The surface this antibody covers on its target, a DUF6894 domain-containing protein from Alphaproteobacteria, combines parts of a few strands, an extended loop and one face of a helix. It mixes hydrophobic side chains with many charged ones, most of them acidic. All structures and binding effects described here are computed, so however reasonable they look, none has been measured.

Target sequence: MDRFYFDINDGERLTRDEVGNLCQSRKAMRDAAIKVLPDIARDELPDGDRRDFTVKVRDEGGHYLFQATLSLAAEWLDHQDE

Starting antibody Fv: VH: QVQLQESGPGLVKPSETLSLTCTVSGGRSPLIFGLSGWIRQPPGKGLEWIGSINYYGNTNYNPSLKSRVTISVDTSKNQFSLKMNSMTAADTAVYYCARLENPDDDDDGSRFNGAIKYWGQGTLVTVSS VL: QSALTQPPSVSGAPGQRVAISCTGSSAYIGDGNYVHWYQQLPRTAPKLLIYGNNKRPSGVPDRFSGSQSGTSASLVITGLQPEDEADYFCQSLDDPSLRVVFGTGTKVTVL

Folding the sequences together gives this model.
Amino acid sequence: MDRFYFDINDGERLTRDEVGNLCQSRKAMRDAAIKVLPDIARDELPDGDRRDFTVKVRDEGGHYLFQATLSLAAEWLDHQDE
Amino acid sequence: QVQLQESGPGLVKPSETLSLTCTVSGGRSPLIFGLSGWIRQPPGKGLEWIGSINYYGNTNYNPSLKSRVTISVDTSKNQFSLKMNSMTAADTAVYYCARLENPDDDDDGSRFNGAIKYWGQGTLVTVSS
Amino acid sequence: QSALTQPPSVSGAPGQRVAISCTGSSAYIGDGNYVHWYQQLPRTAPKLLIYGNNKRPSGVPDRFSGSQSGTSASLVITGLQPEDEADYFCQSLDDPSLRVVFGTGTKVTVL
């Protein structure tokens, strides 16, 4: 098992993970990183018509290994909101 | 403003299992960073750390309690829980849930310092026949 | 078990200075570990008073100060007031293990 750090960018703020997460494999690390994104979106939406939520994963040496982004793009089709 | 609320029974019979839940409300994604923990205090005595868990399910336990303690997290409900088996009268205490996070005004804030920023109100658990 | 040791009690008159020591092994104090302090008023949950050895969270009066040297930490209350009568606990974290330890606790009595 290795320790990985899951830094999060919600489009306005980058927050560095200071505690980290022990992962048994690269697949476990990937799945853990992706799984955090719905929870962020649940807490931040419906605010904004364009939102990107990004997790970046680094090892203990600070080397980034993996990134995932969840994106919202919303628009009015009838243009009655201007 | 993050708030913590313990819930669970106040009375447990000897040899039975204690089950407590902490609900975290307020704040933006309150469990993702830092640690969620459980601390107890026997009446008139000091504080004892039971264990902690991160968002991803990694646990750390007090070695003297580890054999009978399980801490879990439910990130979809912003909750974390304590189960403690084989309760005895010596386990009668106020049980606190807690969040370990660097305080907001920390100007040295690149490193986790281990401060307990938020405490629940505490719930008394009595172990009695 | 006493990974961090504090005196059981201290007392002072209003306006005086009291100091509370917190001592332990280098595993918990003095090897890059931070010491934090909590105030526990009667029948309430503890509250963070000092963190990172010597820092005050917003809302904590400046008459509370902390320091750390060697394997010892200290909480100092100057200008002691009746509302300072409480229990005080130090706490540290062993960073690689994330193991939390508390001090034995000190009752402050205002005379």

Numbering runs sequentially along each chain rather than following an antibody scheme. Binder residues carry the label VH or VL, and all others belong to the target.

At the start, VH makes the main contacts. CDR-H1 reaches target I8, the loop and the helix, CDR-H2 spans from N21 to D39, and CDR-H3 meets E18 and V19. Each round mutates the baseline, the best design so far, and is compared with it.

## Round 1: CDR-H1, H2 and H3

What happens with VH R28→K/Y55→T/G109→I?

Result: The combination is predicted to impair binding severely. In the baseline, VH R28 forms salt bridges with target D10 and E44, VH Y55 rests on V36 and hydrogen-bonds to D39, and VH G109 grazes E18. The variant cannot be placed reliably, so its contacts are unknown. Threonine may be too short to replace tyrosine, but the three effects cannot be separated.

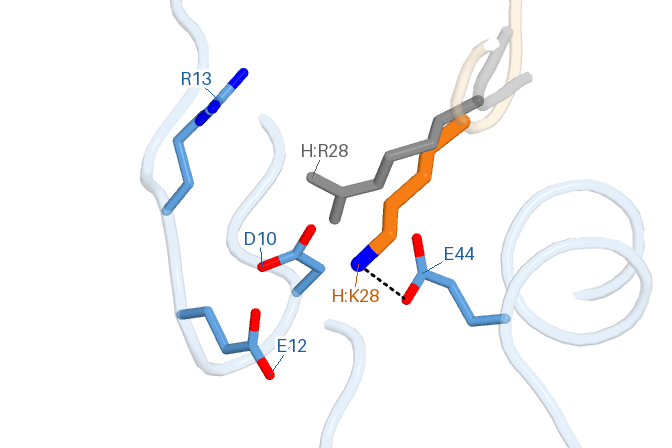
VH R28→K near target D10, E12, R13 and E44, with the old side chain gray, the new one orange and target residues blue. Each close-up shows one of several predicted models, with close polar atoms joined by dashes; the text goes by what most predictions agree on, which may be fewer bonds.

## Round 2: VH 56

How does VH Y56→K, in CDR-H2, fare on its own?

Result: It is predicted to be strongly deleterious. The tyrosine lies against target F6 and N21, and with lysine no dependable binding arrangement emerges. A flexible, charged chain is probably a poor substitute for a flat ring beside phenylalanine.

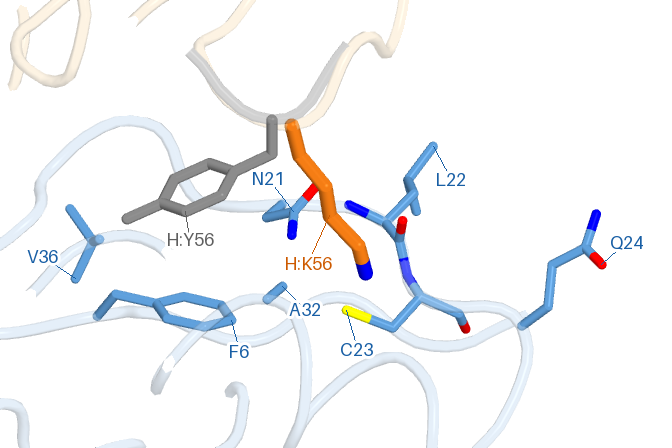
VH Y56→K, overlaid on the earlier design's pose, with target F6, N21, A32 and V36.

## Round 3: Both chains

What follows from VH P30→L/N60→H with VL R99→P?

Result: The set is predicted to be neutral. VH 30 only brushes target D43 as either residue, and the other two positions make no lasting contact. Elsewhere, VH R28 loses D10, VH S29 loses its hydrogen bond to D43, and VH F33 leaves D17, apparently at little net cost. The baseline stays.

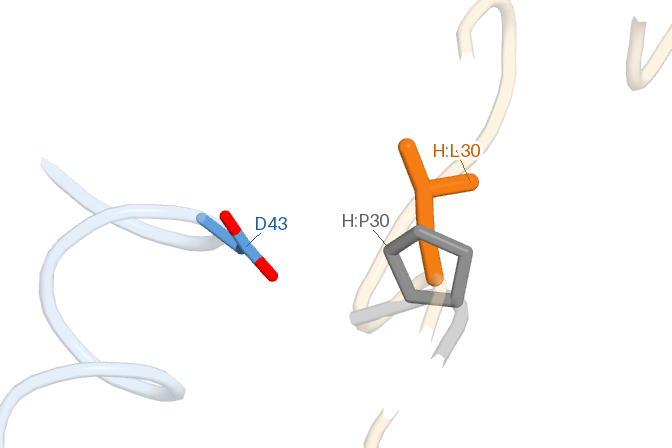
VH P30→L beside target D43.

## Round 4: VL 98

What does VL L98→R do in CDR-L3?

Result: This mutation is predicted to improve binding, and it joins the baseline. Leucine scarcely reaches target V19, whereas arginine lies against it and hydrogen-bonds to its backbone. VH N102 also settles against E18. Arginine's length and hydrogen-bond donors seem to outweigh the drawback of bringing a positive charge near target R3.

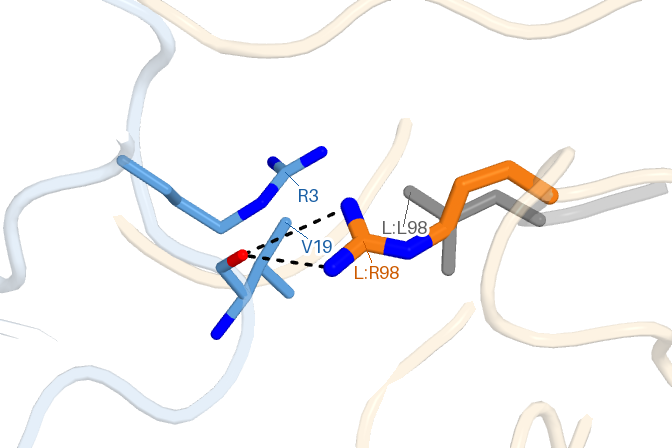
VL L98→R with target R3 and V19.

## Round 5: VH 104

Does VH D104→S, in CDR-H3, make a difference?

Result: The change is predicted to be neutral and is not kept. Neither side chain holds a contact with the target, which likely explains the indifference. Elsewhere, VH F33 picks up R16 and VH R28 moves away from the like charge of R51.

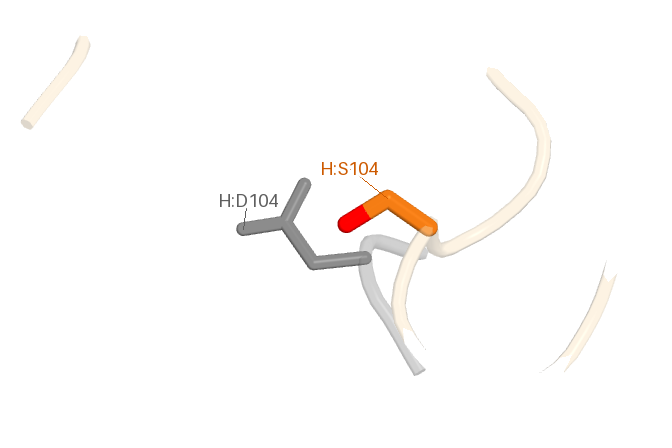
VH D104→S, with no target residue close enough to be drawn.

## Round 6: Three aromatic positions

How does the design respond to VH F33→P/Y56→L/F112→L?

Result: Together these are predicted to impair binding greatly. Proline at VH 33 gives up the phenylalanine's contacts with target I8, T15 and D17. VH L56 still meets F6, N21 and A32, while VH L112 keeps V19 and trades packing on E18 for a backbone hydrogen bond.

Despite small gains elsewhere, VH I32 also loses V36 and VH Y55 loses its bond to D39. Removing the VH 33 ring is the most visible damage, though its share is not isolated.

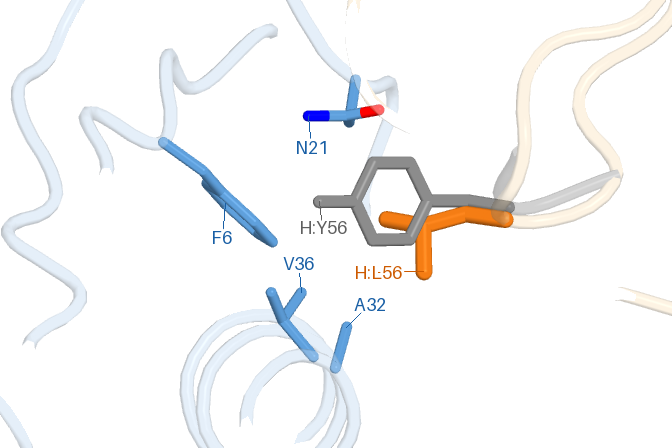
VH Y56→L among target F6, N21, A32 and V36.

## Round 7: CDR-H2 and H3

What is the effect of VH N54→S/N58→E/D105→S?

Result: The trio is predicted to be beneficial, and all three mutations are carried forward. VH E58 retains the asparagine's packing and backbone hydrogen bond at target L22 and adds a salt bridge to R3. VH S54 gives up a bond to the G20 backbone and just skims N21, while VH S105 comes within slight reach of R13. VH N102 stops packing against E18.

The new charge pair is a plausible source of the gain, especially with VL R98 also near R3, but it is not tested alone.

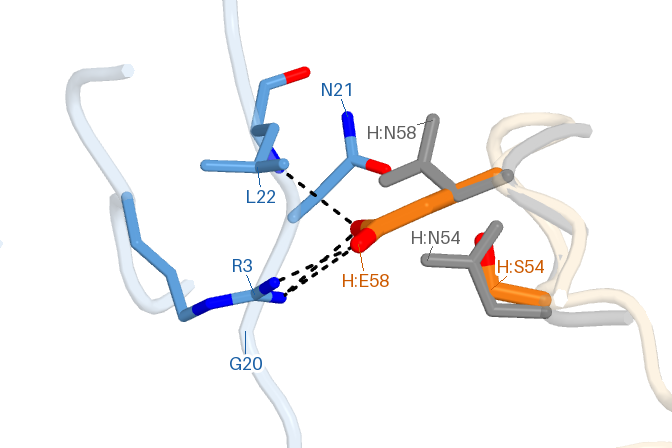
VH N58→E/N54→S with target R3, G20, N21 and L22.

## Round 8: VH 58 and VL 98

Where does VH E58→H with VL R98→T lead?

Result: The pair is predicted to be highly deleterious. Histidine hydrogen-bonds to target N21 and the L22 backbone, but loses the R3 salt bridge and the packing on L22. Threonine loses arginine's bond to the V19 backbone and makes no stable contact. Removing the like charge near R3 apparently does not make up for these losses.

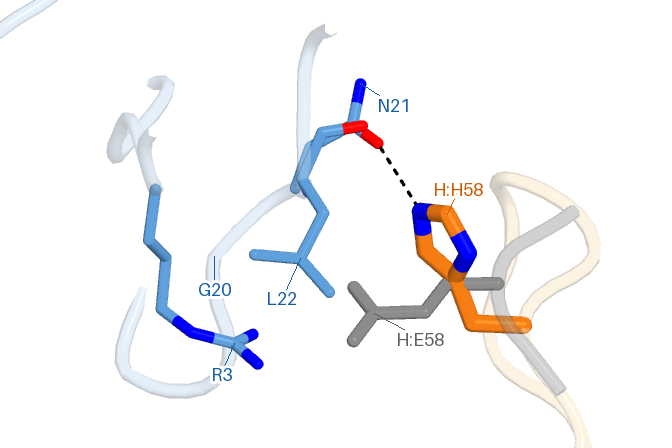
VH E58→H with target R3, G20, N21 and L22.

## Round 9: VH 54 and 55

What comes of the adjacent mutations VH S54→H/Y55→K?

Result: They are predicted to impair binding sharply. Histidine actually makes more contacts than serine, lying against target V19 and N21 and hydrogen-bonding to N21 and the G20 backbone. Lysine keeps V36 but loses both of tyrosine's interactions with D39, despite its complementary charge. VH I32 also loses I40, and VH S29 a bond to D43. This looser hold on the helix may outweigh the gains.

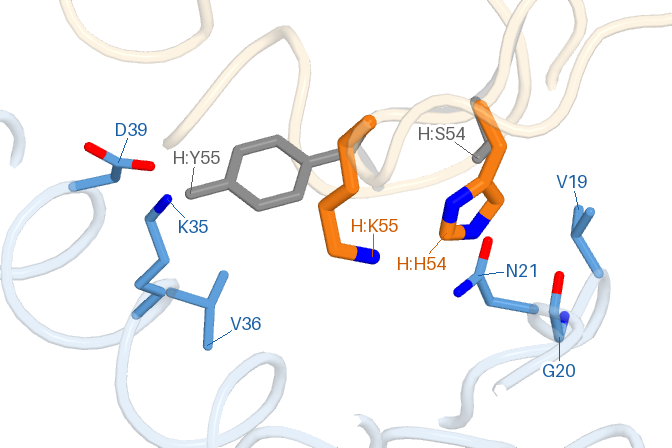
VH S54→H/Y55→K with target V19, G20, N21, V36 and D39.

## Round 10: CDR-H3 and L3

How does VH N102→Q fare alongside VL S97→F?

Result: This pair is predicted to improve binding, and both enter the baseline. Asparagine makes a hydrogen bond to target E18. Glutamine, one carbon longer, bonds to the backbones of R16 and E18 and lies against E18. VH S54 also gains a bond to N21.

VL 97 has no persistent contact before or after. Glutamine's reach is therefore the likelier explanation, although an indirect effect of phenylalanine remains possible.

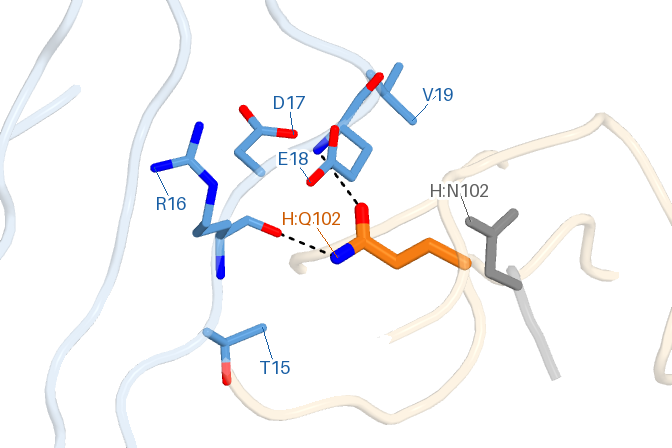
VH N102→Q beside target R16, D17 and E18.

## Round 11: VH 102, VH 105 and VL 98

What if VH Q102→N/S105→D and VL R98→L restore three starting residues?

Result: The reversal is predicted to be deleterious. Asparagine no longer holds the target loop at R16 and E18, and aspartate loses serine's faint contacts with R13 and L14. Leucine at VL 98 only grazes V19. The loss fits a role for glutamine's backbone bonds, but the other reversions may contribute.

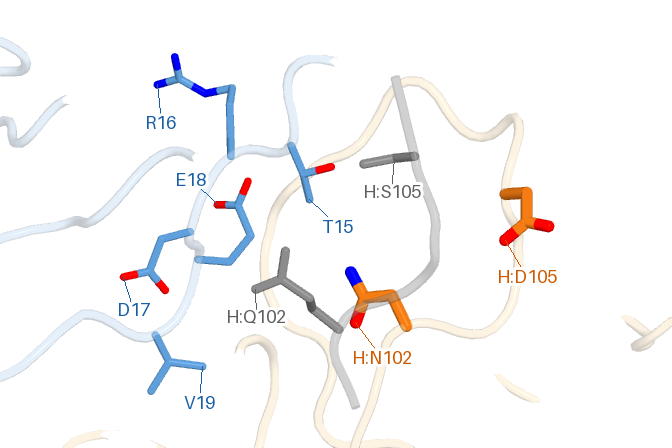
VH Q102→N/S105→D with the target loop from T15 to V19.

## Round 12: VH 28

What does VH R28→K do by itself?

Result: It is predicted to be neutral, so arginine stays. In this baseline, arginine pairs with target E12 and E44 but sits near R51. Lysine keeps the E44 salt bridge and packs against that residue, leaving both E12 and R51 behind. Either positive side chain seems adequate, which points toward the other mutations as the cause in round 1.

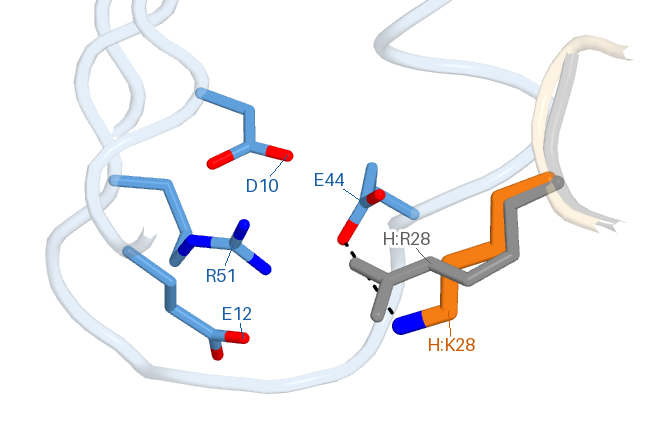
VH R28→K with target D10, E12, E44 and R51.

## Round 13: VH 55

What about VH Y55→L alone?

Result: This single change is predicted to impair binding severely. Tyrosine covers target V36 and D39 and hydrogen-bonds to D39, while leucine retains only a glancing contact with V36. VH Q102 also loses its bond to the R16 backbone. Hydrophobicity alone seems insufficient: leucine, like threonine and lysine earlier, lacks a ring that covers the helix while presenting a hydroxyl.

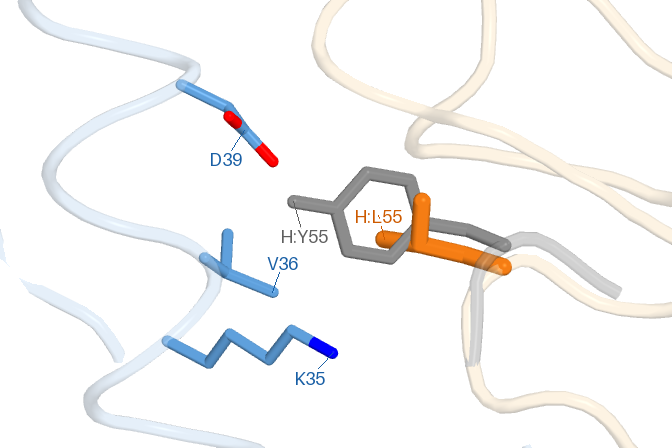
VH Y55→L with target K35, V36 and D39.

## Round 14: CDR-H1 and L3

What results from VH R28→N/I32→F with VL R98→Q?

Result: The set is predicted to be deleterious. Asparagine touches target E44 but cannot form salt bridges. Phenylalanine keeps I8 and V36 yet loses isoleucine's contact with I40, and VL Q98 finds no lasting partner. VH S54 also loses its N21 bond, and VH E58 its packing on L22. Lost charge and a poorer hydrophobic fit could both matter.

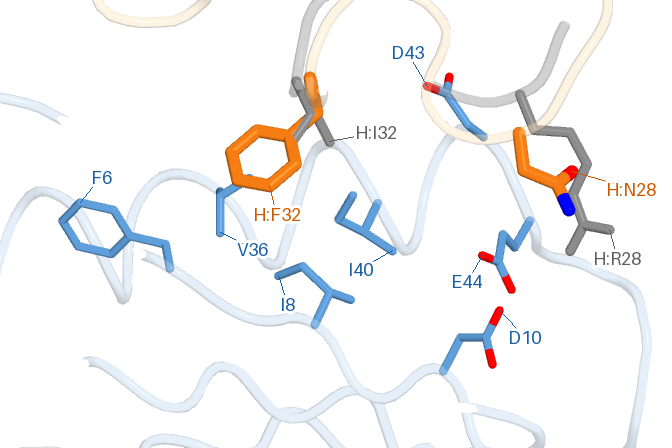
VH R28→N/I32→F with target I8, V36, I40 and E44.

## Round 15: VH 58 and VL 98

How does reverting VH E58→N together with VL R98→L turn out?

Result: It is predicted to impair binding. Asparagine keeps the contacts with target L22 and adds some with N21, but the R3 salt bridge disappears. Leucine again only brushes V19. As in round 8, a bond to N21 does not rescue the pair, although changing both positions prevents blaming either one.

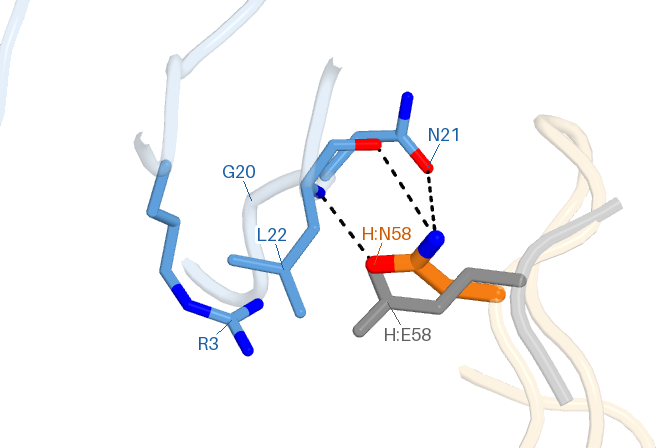
VH E58→N with target R3, N21 and L22.

## Round 16: CDR-H2, H3 and L3

What happens with VH Y56→D/D107→T and VL R98→L?

Result: The combination is predicted to be strongly deleterious, and no trustworthy complex is obtained. In the baseline, VH Y56 lies against target F6, N21 and A32, VH D107 has no regular partner, and VL R98 sits near R3. The result echoes round 2, suggesting that this largely hydrophobic patch rejects either charge, though aspartate is not tested alone.

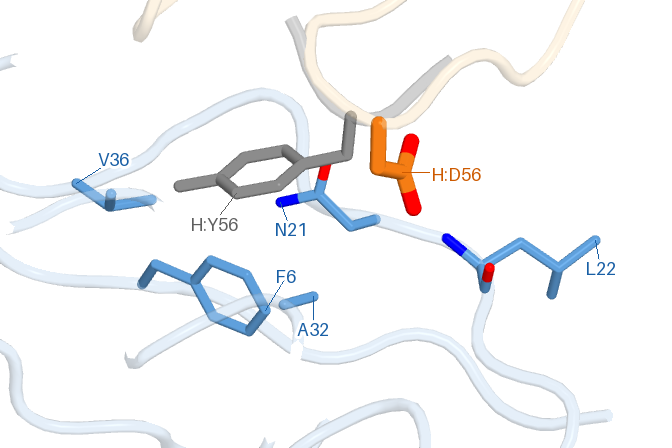
VH Y56→D with target F6, N21, A32 and V36.

## Round 17: VH 34 and 54

What does VH G34→D/S54→H bring?

Result: These mutations are predicted to impair binding greatly. Aspartate loses glycine's slight contact with target V19, and histidine exchanges serine's N21 hydrogen bond for packing on V19. VH E58 and VH Q102 also lose their bonds to the target backbone. Added bulk may displace the neighbouring loops, but histidine is always accompanied by another mutation, so its own effect is uncertain.

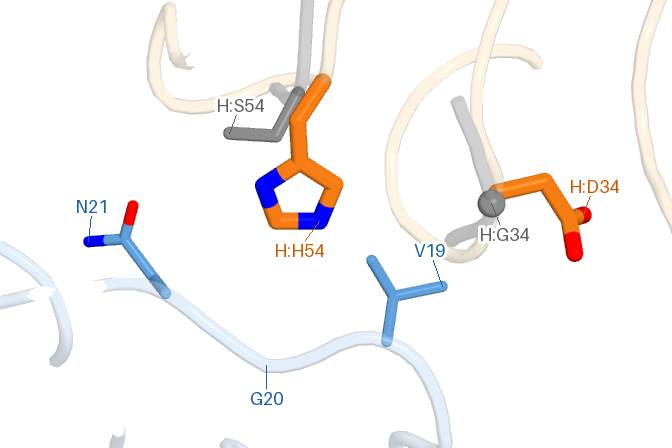
VH S54→H/G34→D with target V19, G20 and N21.

## What this target wants

The best design is the baseline from round 10, carrying VH N54→S/N58→E/N102→Q/D105→S and VL S97→F/L98→R. It is predicted to bind far better than the start, with a confidently modelled interface.

Final sequence: VH: QVQLQESGPGLVKPSETLSLTCTVSGGRSPLIFGLSGWIRQPPGKGLEWIGSISYYGETNYNPSLKSRVTISVDTSKNQFSLKMNSMTAADTAVYYCARLEQPDSDDDGSRFNGAIKYWGQGTLVTVSS VL: QSALTQPPSVSGAPGQRVAISCTGSSAYIGDGNYVHWYQQLPRTAPKLLIYGNNKRPSGVPDRFSGSQSGTSASLVITGLQPEDEADYFCQSLDDPFRRVVFGTGTKVTVL

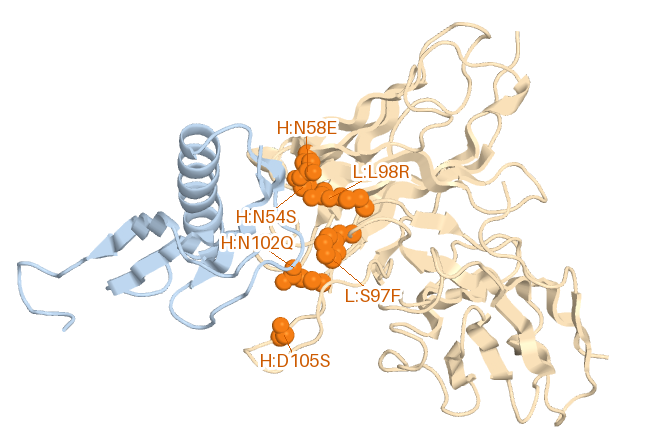
The whole final complex, with the target pale blue, the binder pale orange and side chains that differ from the start as orange spheres.

The predictions most clearly favor two tyrosines: VH Y55 against target V36 and D39, and VH Y56 against F6, N21 and A32. VH I32 and F33 add hydrophobic cover around I8, and VH F112 lies on E18 and V19, though these three are changed only in combinations.

Around that core, the predictions favor a positive residue at VH 28 facing E44, glutamate at VH 58 facing R3, a small polar residue at VH 54, and glutamine at VH 102 reaching the loop backbone. Support for the last three comes from grouped mutations. Arginine at VL 98 is beneficial alone, but its V19 bond does not persist, so the final contacts do not explain its value. VH D104 ends up paired with R13, a contact absent when its replacement is tested.

The changes to avoid, on these predictions, are leucine at VH 55, charge at VH 56 and, less certainly, added bulk at VH 34 and 54 or loss of the ring at VH 33.